Designing an antibody against a streptococcal chorismate mutase domain-containing protein

Target (residues written without a prefix): MGLETIRQDINAVDRQLIALLEKRMVLVDQVAAYKQIHDVPVLDQEREAEVLRSVSQQIRHKAFEPAILELFKTIMAVSRRYQTEQIAVGSNDDEAY

Starting antibody Fv (heavy chain H: and light chain L:, each numbered sequentially): VH: EVKLQESGPSLVKPSQTLSLTCSVTGDSISSDTWSWIRQFPGNRLEYMGFVFEDGSTSYNPSLKSRISITRDTSKNQYYLDLNSVTTEDTAVYYCANLRRFYWGQGTTVTVSS VL: DIELTQSPATLSVTPGNSVSISCRASQSLYHPYHPIRLFWYQQKSHESPRLLIKYASKLASGIPSRFSGSGSGTDFTLSINSVETEDLAVYFCQQYNGGQLTFGGGTKLEIK

Computed backbone of the complex, before any changes:
Amino acid sequence: MGLETIRQDINAVDRQLIALLEKRMVLVDQVAAYKQIHDVPVLDQEREAEVLRSVSQQIRHKAFEPAILELFKTIMAVSRRYQTEQIAVGSNDDEAY
Amino acid sequence: EVKLQESGPSLVKPSQTLSLTCSVTGDSISSDTWSWIRQFPGNRLEYMGFVFEDGSTSYNPSLKSRISITRDTSKNQYYLDLNSVTTEDTAVYYCANLRRFYWGQGTTVTVSS
Amino acid sequence: DIELTQSPATLSVTPGNSVSISCRASQSLYHPYHPIRLFWYQQKSHESPRLLIKYASKLASGIPSRFSGSGSGTDFTLSINSVETEDLAVYFCQQYNGGQLTFGGGTKLEIK
């Protein structure tokens, strides 16, 4: 199997990954809207630790674990920056609890 | 009640750095996003930049090579530095929180020889 | 960058009459998961801007109901029903698309 064939297979996987990342960003937008309305902080350290534990548990080929965990940490960091930018202007005038 | 108060020099010479302070009372600056906005003679408003809750910044691209926004959470202050000013930078400078729509009173800075 | 064009630049009105101020964006402000981030401000002489309208149409707290906002996409309107003498001010629209923040050029409301 040649390098060009492997690259074509990677390209096909990347198309799926792009679609999933876009779907994930749609949900991140909804989370940002929720946090803005309810005045919730963007960072939730306990939630992010749970996400990483779940990712680690789902990884079947453990040689990939350090790389996949690093990717998820980056995904969460980028998602937090995006949420922060989305909520920088405007808030809902919710009544006090 | 949250209050924002600008302070700094009212006169700056061309080519120097304009440095302003925003003092915030009634809330912690580390838990929110804070901005600088200026208003030119003739009323035109211009967004300058944000400092976010994690200390990172976003700047108006027209100012990106000249602007720096920093903060000191222990003093509950954030700052504007605008380098290499010209007479075109003469304006009223506001600090503002645009999540809650708090504005300072503004401080007039004149750039003149 | 999203430009906001306000019209008219100046508006002169007799108290009791109604006015409309236009704000046109160079690109659609539609967002599928956030309210439209279009805001209206009032600025009286020697004061900082005061928020009137949030998200194109939501009246801000403490603002009289004679103020209203409408519009979507690229075309937005601030309406003042039965203008009062205290409404003498400059009015600005402002947008935020999650990365770029711009203001309209302003509309000066004068009272006859």

Every structure and binding outcome here is a computed prediction, and none was measured.

Q: Does L:Leu101Asp leave predicted binding better or worse than in the starting design, our first parent?

A: Far worse. L:Leu101, in CDR-L3, only grazes Val89, and the variant has no reliable pose. Placing a carboxylate beside a hydrophobic side chain may carry a high desolvation cost. The parent stays.

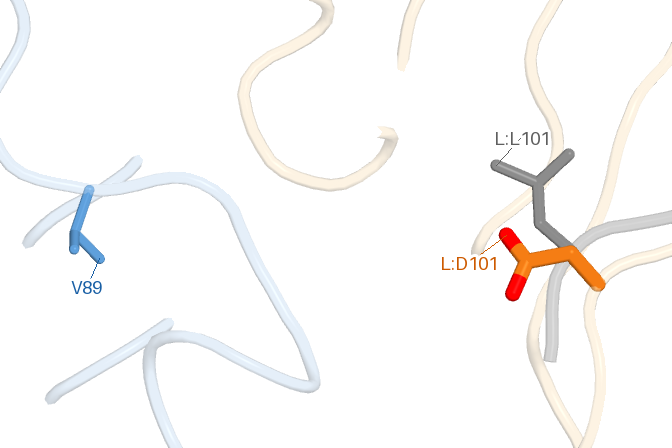
L:Leu101Asp beside Val89, with the old side chain gray, the new one orange and target residues blue. The close-ups each come from a single predicted structure, whose polar contacts are dashed; the discussion ignores those that don't recur across predictions.

Q: Would you expect L:Tyr33Glu + L:Arg37Val to destabilise the complex?

A: Yes, it is likely destabilised. In the parent's CDR-L1, L:Tyr33 rests against Val26, Asp29 and Gln30, while L:Arg37 hydrogen-bonds to Gln86 and its backbone. The variant cannot be placed with confidence. Glutamate might repel Asp29, and valine's side chain cannot form hydrogen bonds, so either change could contribute.

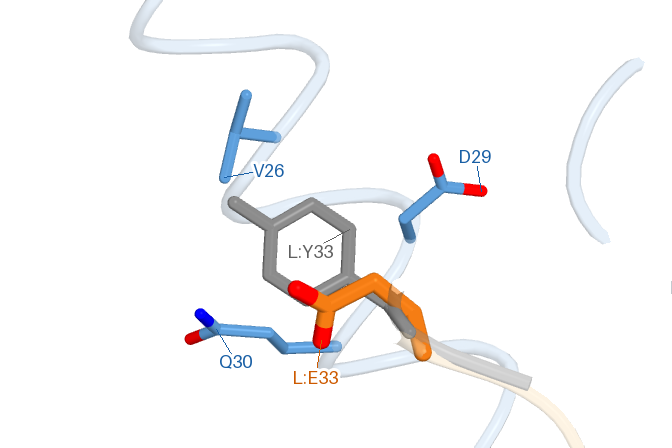
L:Tyr33Glu with Val26, Asp29 and Gln30.

Q: How do H:Ser56Arg + L:His34Tyr affect the predicted thermodynamic favourability of binding?

A: It goes up greatly. L:Tyr34 keeps histidine's hydrogen bond to Asp29 and its contacts with Ala32, Ala33 and Gln86, and also packs against Asp29. The larger ring plausibly covers this helix better. In CDR-H2, serine's hydrogen bond to Arg81 gives way to an arginine that lies against that residue and bonds to its backbone, despite their like charges. The gain belongs to the pair, and this variant becomes the parent.

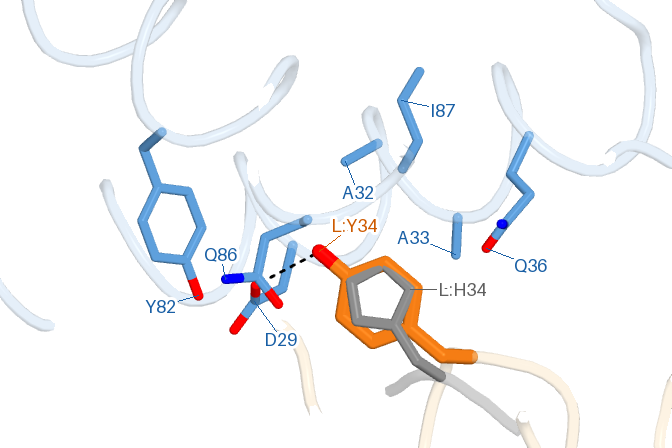
L:His34Tyr with Asp29, Ala32, Ala33 and Gln86.

Q: Is binding predicted to be better or worse with L:Ser61Arg + L:Leu101His?

A: Far worse. L:Arg61 forms a salt bridge with Asp94, which serine hardly reached, and L:His101 presses against Val89. However, H:Phe50 loses Val89, and the L:Gly98 backbone loses its hydrogen bond to Gln86. As with aspartate, a more polar replacement for L:Leu101 may suit this hydrophobic spot poorly, though it is not tested alone here. Neither change is kept.

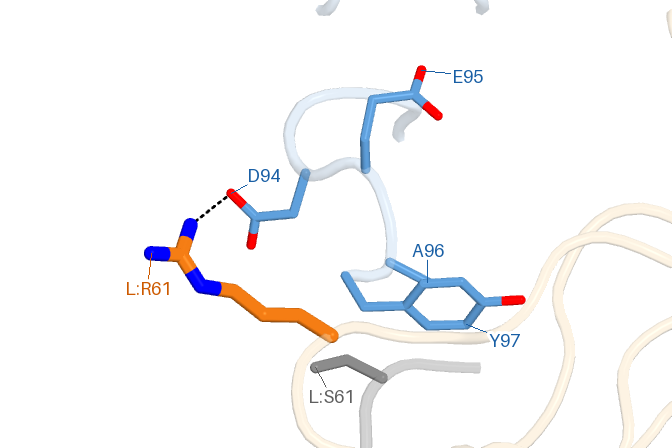
L:Ser61Arg with Asp94, Glu95 and Ala96.

Q: Would you expect H:Phe52Leu to make the complex less stable?

A: Yes, stability likely falls. Leucine meets Thr84 and Glu85 just as phenylalanine does, and H:Glu53 gains contact with Thr84, so the contacts do not explain the loss. A broad, flat ring may simply fit this helix surface better. H:Phe52 stays.

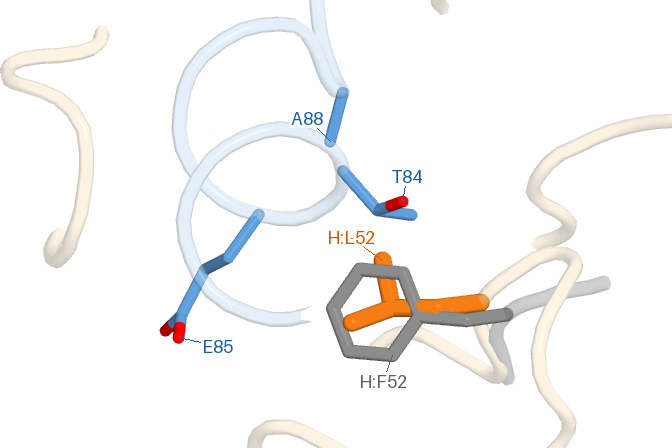
H:Phe52Leu with Thr84, Glu85 and Ala88.

Q: What happens to the computed favourability of binding with H:Thr33Gly + L:Asn97Ser?

A: It goes down sharply. H:Thr33 only brushes Thr84 and Ala88, as L:Asn97 does Gln86, and neither replacement keeps a steady contact. H:Arg56 gains a salt bridge with Glu85, but H:Phe50 loses Val89 and L:Tyr55 stops packing against Gly90. The original residues may support the shape of their loops, which a flexible glycine could loosen. The parent is unchanged.

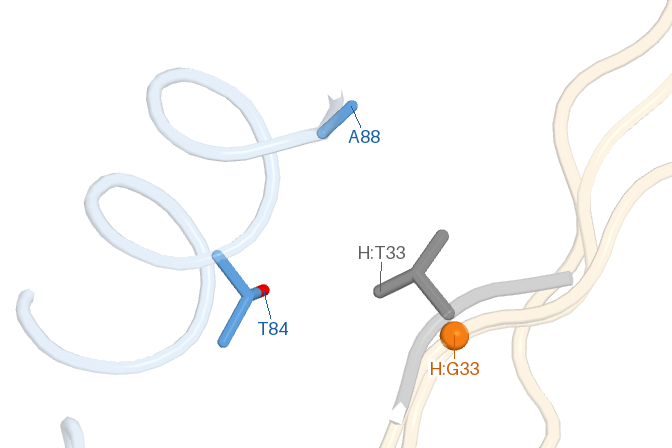
H:Thr33Gly with Thr84 and Ala88.

Q: Does H:Phe101Tyr leave predicted binding better or worse than the parent's?

A: Better. This CDR-H3 ring keeps its contact with Gly90, extends to Ser91 and Asp94, and hydrogen-bonds to the Ser91 backbone. Nearby, H:Arg100 gains a salt bridge with Asp93, although L:Lys54 loses its bond to Ser91. The added hydroxyl probably suits the exposed backbone of this polar loop. The variant becomes the parent.

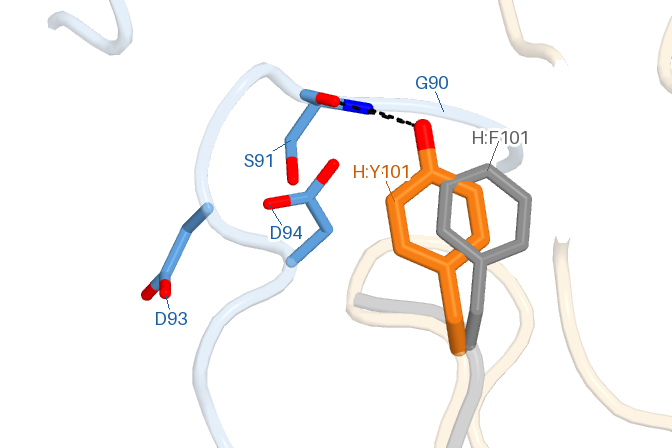
H:Phe101Tyr with Gly90, Ser91, Asp93 and Asp94.

Q: Would you expect L:Phe39Trp + L:Tyr96Ile to destabilise the complex?

A: Yes, and likely by a lot. Tryptophan keeps phenylalanine's contacts with Val89 and Gly90. Isoleucine still touches Val89 but cannot make tyrosine's hydrogen bond to the Glu85 backbone. L:Tyr55 also loses its packing on Gly90 and its bond to Ser91. The missing hydroxyl, crowding by the larger ring, or both may be responsible, and both changes are dropped.

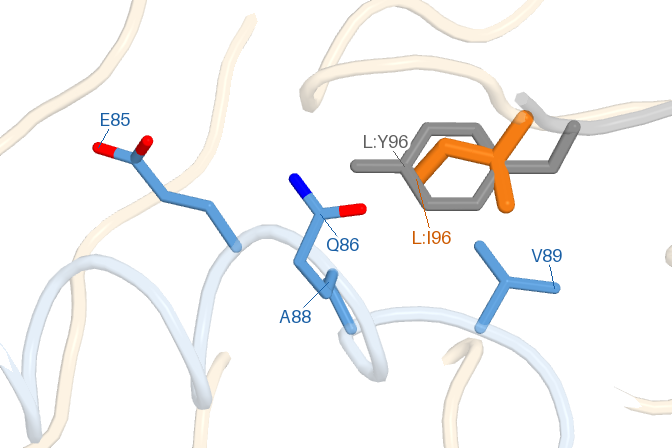
L:Tyr96Ile with Glu85, Gln86, Ala88 and Val89.

Q: How is the predicted favourability of binding affected by H:Tyr102Met + L:Tyr34Asp?

A: It goes down steeply. In the parent, H:Tyr102 lies against Ala96 and Tyr97, and L:Tyr34 bonds to Asp29 while covering the neighbouring helix surface. No dependable pose emerges for the variant. Aspartate removes that ring and would put a negative charge near Asp29, a plausible cause, although the methionine may contribute. The parent stays.

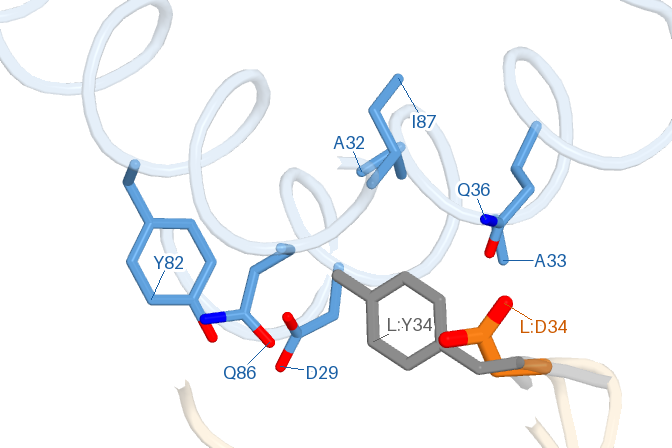
L:Tyr34Asp laid onto the parent's pose, with Asp29, Ala32, Ala33 and Gln86.

Q: Is modelled binding better or worse with H:Tyr102Leu?

A: Neither; it looks about equal. Leucine gives up the contacts with Ala96 and Tyr97, and the H:Arg100 salt bridge to Asp93 disappears. These contacts near the target's end apparently add little, which points more suspicion at L:Tyr34Asp in the previous variant. The parent keeps its tyrosine.

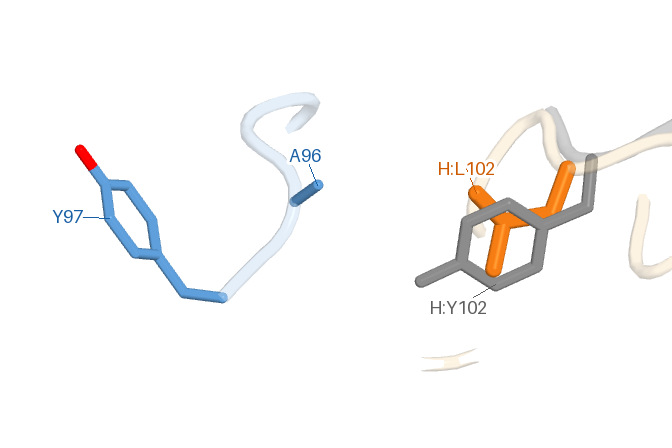
H:Tyr102Leu with Ala96 and Tyr97.

Q: Would you expect H:Arg99Lys + L:Tyr55Leu to lower the stability of the complex?

A: Yes, it is likely destabilised. Lysine preserves arginine's packing against Ala88 and its backbone-to-backbone bonds with Ala88 and Ser91, though another bond to Ser91 goes. In CDR-L2, leucine touches only Asn92, whereas tyrosine covers Gln36, Gly90 and Ser91 and bonds to the Ser91 backbone. A looser hold around Ser91 may explain the result. Neither change is carried forward.

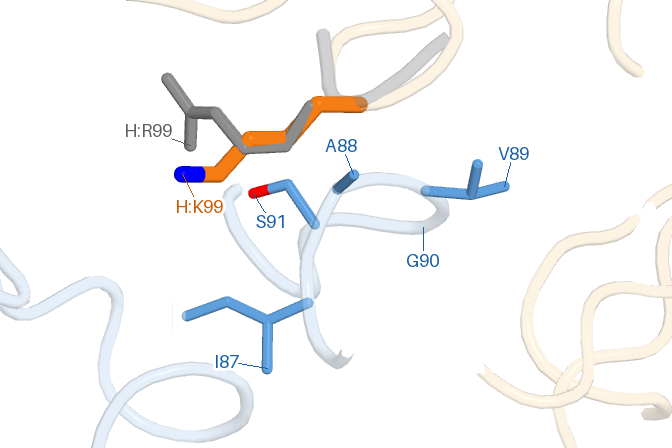
H:Arg99Lys with Ala88, Val89, Gly90 and Ser91.

Q: What do H:Ser58Arg + L:His31Arg do to the computed favourability of binding?

A: It goes up. H:Ser58 scarcely reaches Glu85, whereas arginine forms a salt bridge with it, as H:Arg56 now does too. L:His31 has no steady contact, but L:Arg31 pairs with Asp29 and hydrogen-bonds to Tyr82 and Gln86. Long, positive side chains seem to reach acids that the shorter ones miss, outweighing L:Tyr33's lost packing on Val26 and Asp29. Both changes enter the new parent.

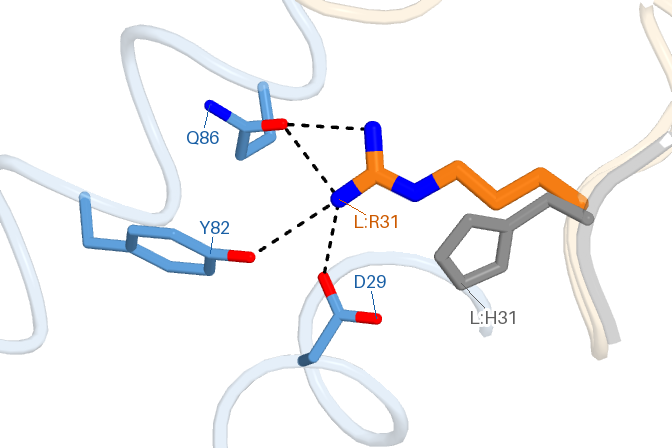
L:His31Arg with Asp29, Tyr82 and Gln86.

Q: Do L:Arg31His + L:Arg37Thr leave predicted binding better or worse?

A: Worse. The restored histidine only skims Asp29, giving up the salt bridge and the bonds to Tyr82 and Gln86. L:Arg37 lies against Gln36 and bonds to both it and the Gln86 backbone, while threonine makes just glancing contact with Gln36 and Val89. Both replacements appear too short to sustain this polar network, and the arginines stay.

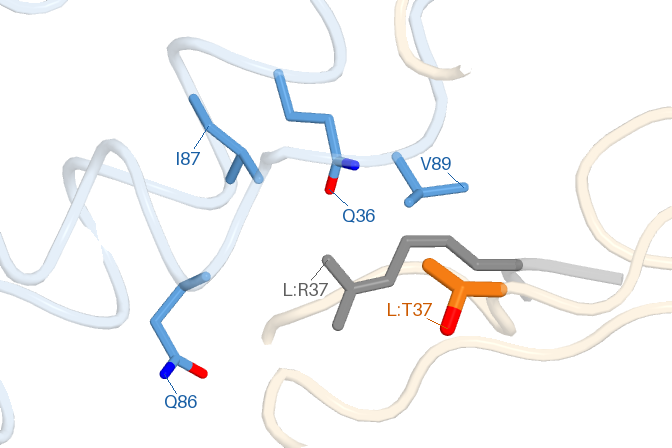
L:Arg37Thr with Gln36, Gln86 and Val89.

Q: Would you expect the complex to be destabilised by H:Tyr101Leu + L:Tyr34Ala?

A: Yes, likely severely. H:Tyr101 covers Gly90, Ser91, Asp93 and Asp94 and bonds to the Ser91 backbone, but leucine hardly touches Ser91. Alanine likewise retains only a trace of L:Tyr34's contact with Asp29. The pose shifts, and new salt bridges from H:Arg99 and H:Arg100 to Asp39 do not compensate. Two anchors seem to be lost at once, so their shares are unknown. The parent stands.

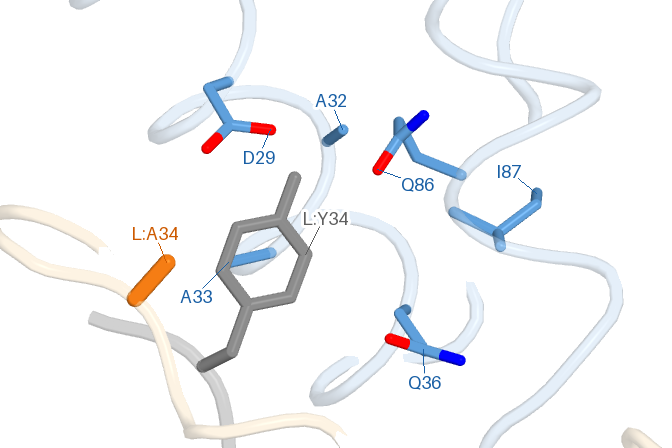
L:Tyr34Ala with Asp29, Ala32 and Ala33.

Q: How does the predicted favourability of binding respond to L:Tyr33Phe + L:Arg37Val?

A: It goes down. Phenylalanine touches Val26 and Asp29 as well as Gln30, the parent tyrosine's only partner. Valine packs against Val89 but surrenders arginine's bonds to Gln36 and Gln86, and L:Arg31 loses its links to Asp29 and Tyr82. Extra nonpolar contact apparently cannot replace these polar interactions. Both changes are discarded.

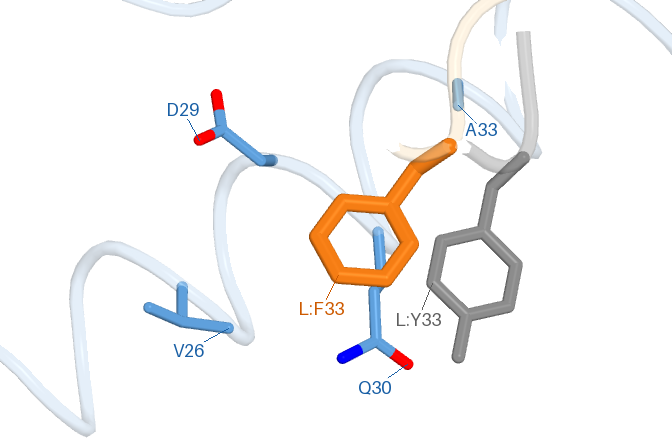
L:Tyr33Phe with Val26, Asp29 and Gln30.

Q: Is binding expected to be better or worse with H:Thr33Leu + L:Arg31Asn?

A: Far worse. Asparagine makes no lasting contact, so L:Arg31's links to Asp29, Tyr82 and Gln86 all go. Leucine meets Ala88 as threonine does, but H:Arg99 loses its packing against Ala88 and Val89. The lost charge and reach, and perhaps crowding near Ala88, could each matter. The parent stays.

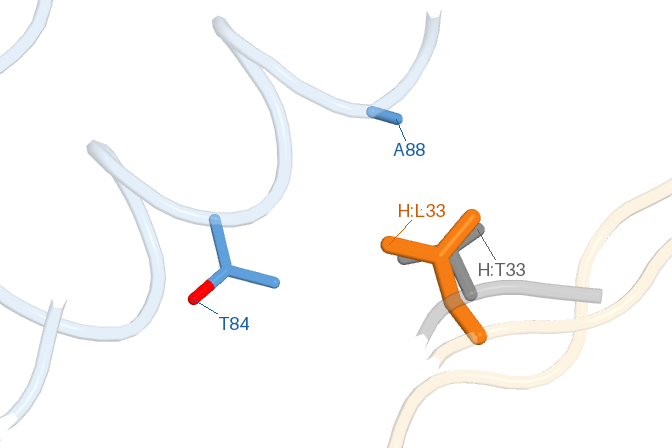
H:Thr33Leu with Thr84 and Ala88.

The best design overall carries H:Ser56Arg + H:Ser58Arg + H:Phe101Tyr + L:His31Arg + L:His34Tyr. It is predicted to bind far better than the start, with a confidently modelled interface.

Final design: VH: EVKLQESGPSLVKPSQTLSLTCSVTGDSISSDTWSWIRQFPGNRLEYMGFVFEDGRTRYNPSLKSRISITRDTSKNQYYLDLNSVTTEDTAVYYCANLRRYYWGQGTTVTVSS VL: DIELTQSPATLSVTPGNSVSISCRASQSLYRPYYPIRLFWYQQKSHESPRLLIKYASKLASGIPSRFSGSGSGTDFTLSINSVETEDLAVYFCQQYNGGQLTFGGGTKLEIK

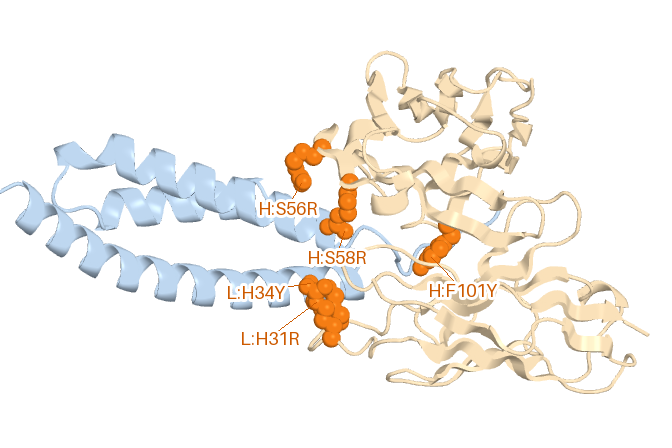
The whole final complex, with the target pale blue, the binder pale orange and side chains that differ from the start as orange spheres.

Along the target's helices, the predictions favour aromatic surfaces and long, positive side chains. L:Tyr34 covers Asp29, Ala32 and Ala33, and H:Phe52 lies against Thr84 and Glu85. Arginines at L:31, H:56 and H:58 pair with Asp29 and Glu85, while L:Arg37 links Gln36 to Gln86.

At the loop from Ala88 to Asp94, they favour hydrophobic packing combined with backbone hydrogen bonds. H:Phe50, L:Phe39, L:Tyr96 and H:Leu98 surround Val89. H:Leu98 and H:Arg99 bond to the loop through their own backbones, and tyrosines at H:101 and L:55 bond to the backbone of Ser91. H:102 tolerates leucine in place of tyrosine.

The predictions argue against acids near Asp29, polar replacements for L:Leu101, shortening L:Arg31 or L:Arg37, and trading the central aromatic rings for aliphatic side chains. Most of these lessons come from paired changes. Only the benefit of H:Tyr101, the preference for H:Phe52 over leucine, the cost of L:Asp101 and the tolerance of H:Leu102 rest on single changes.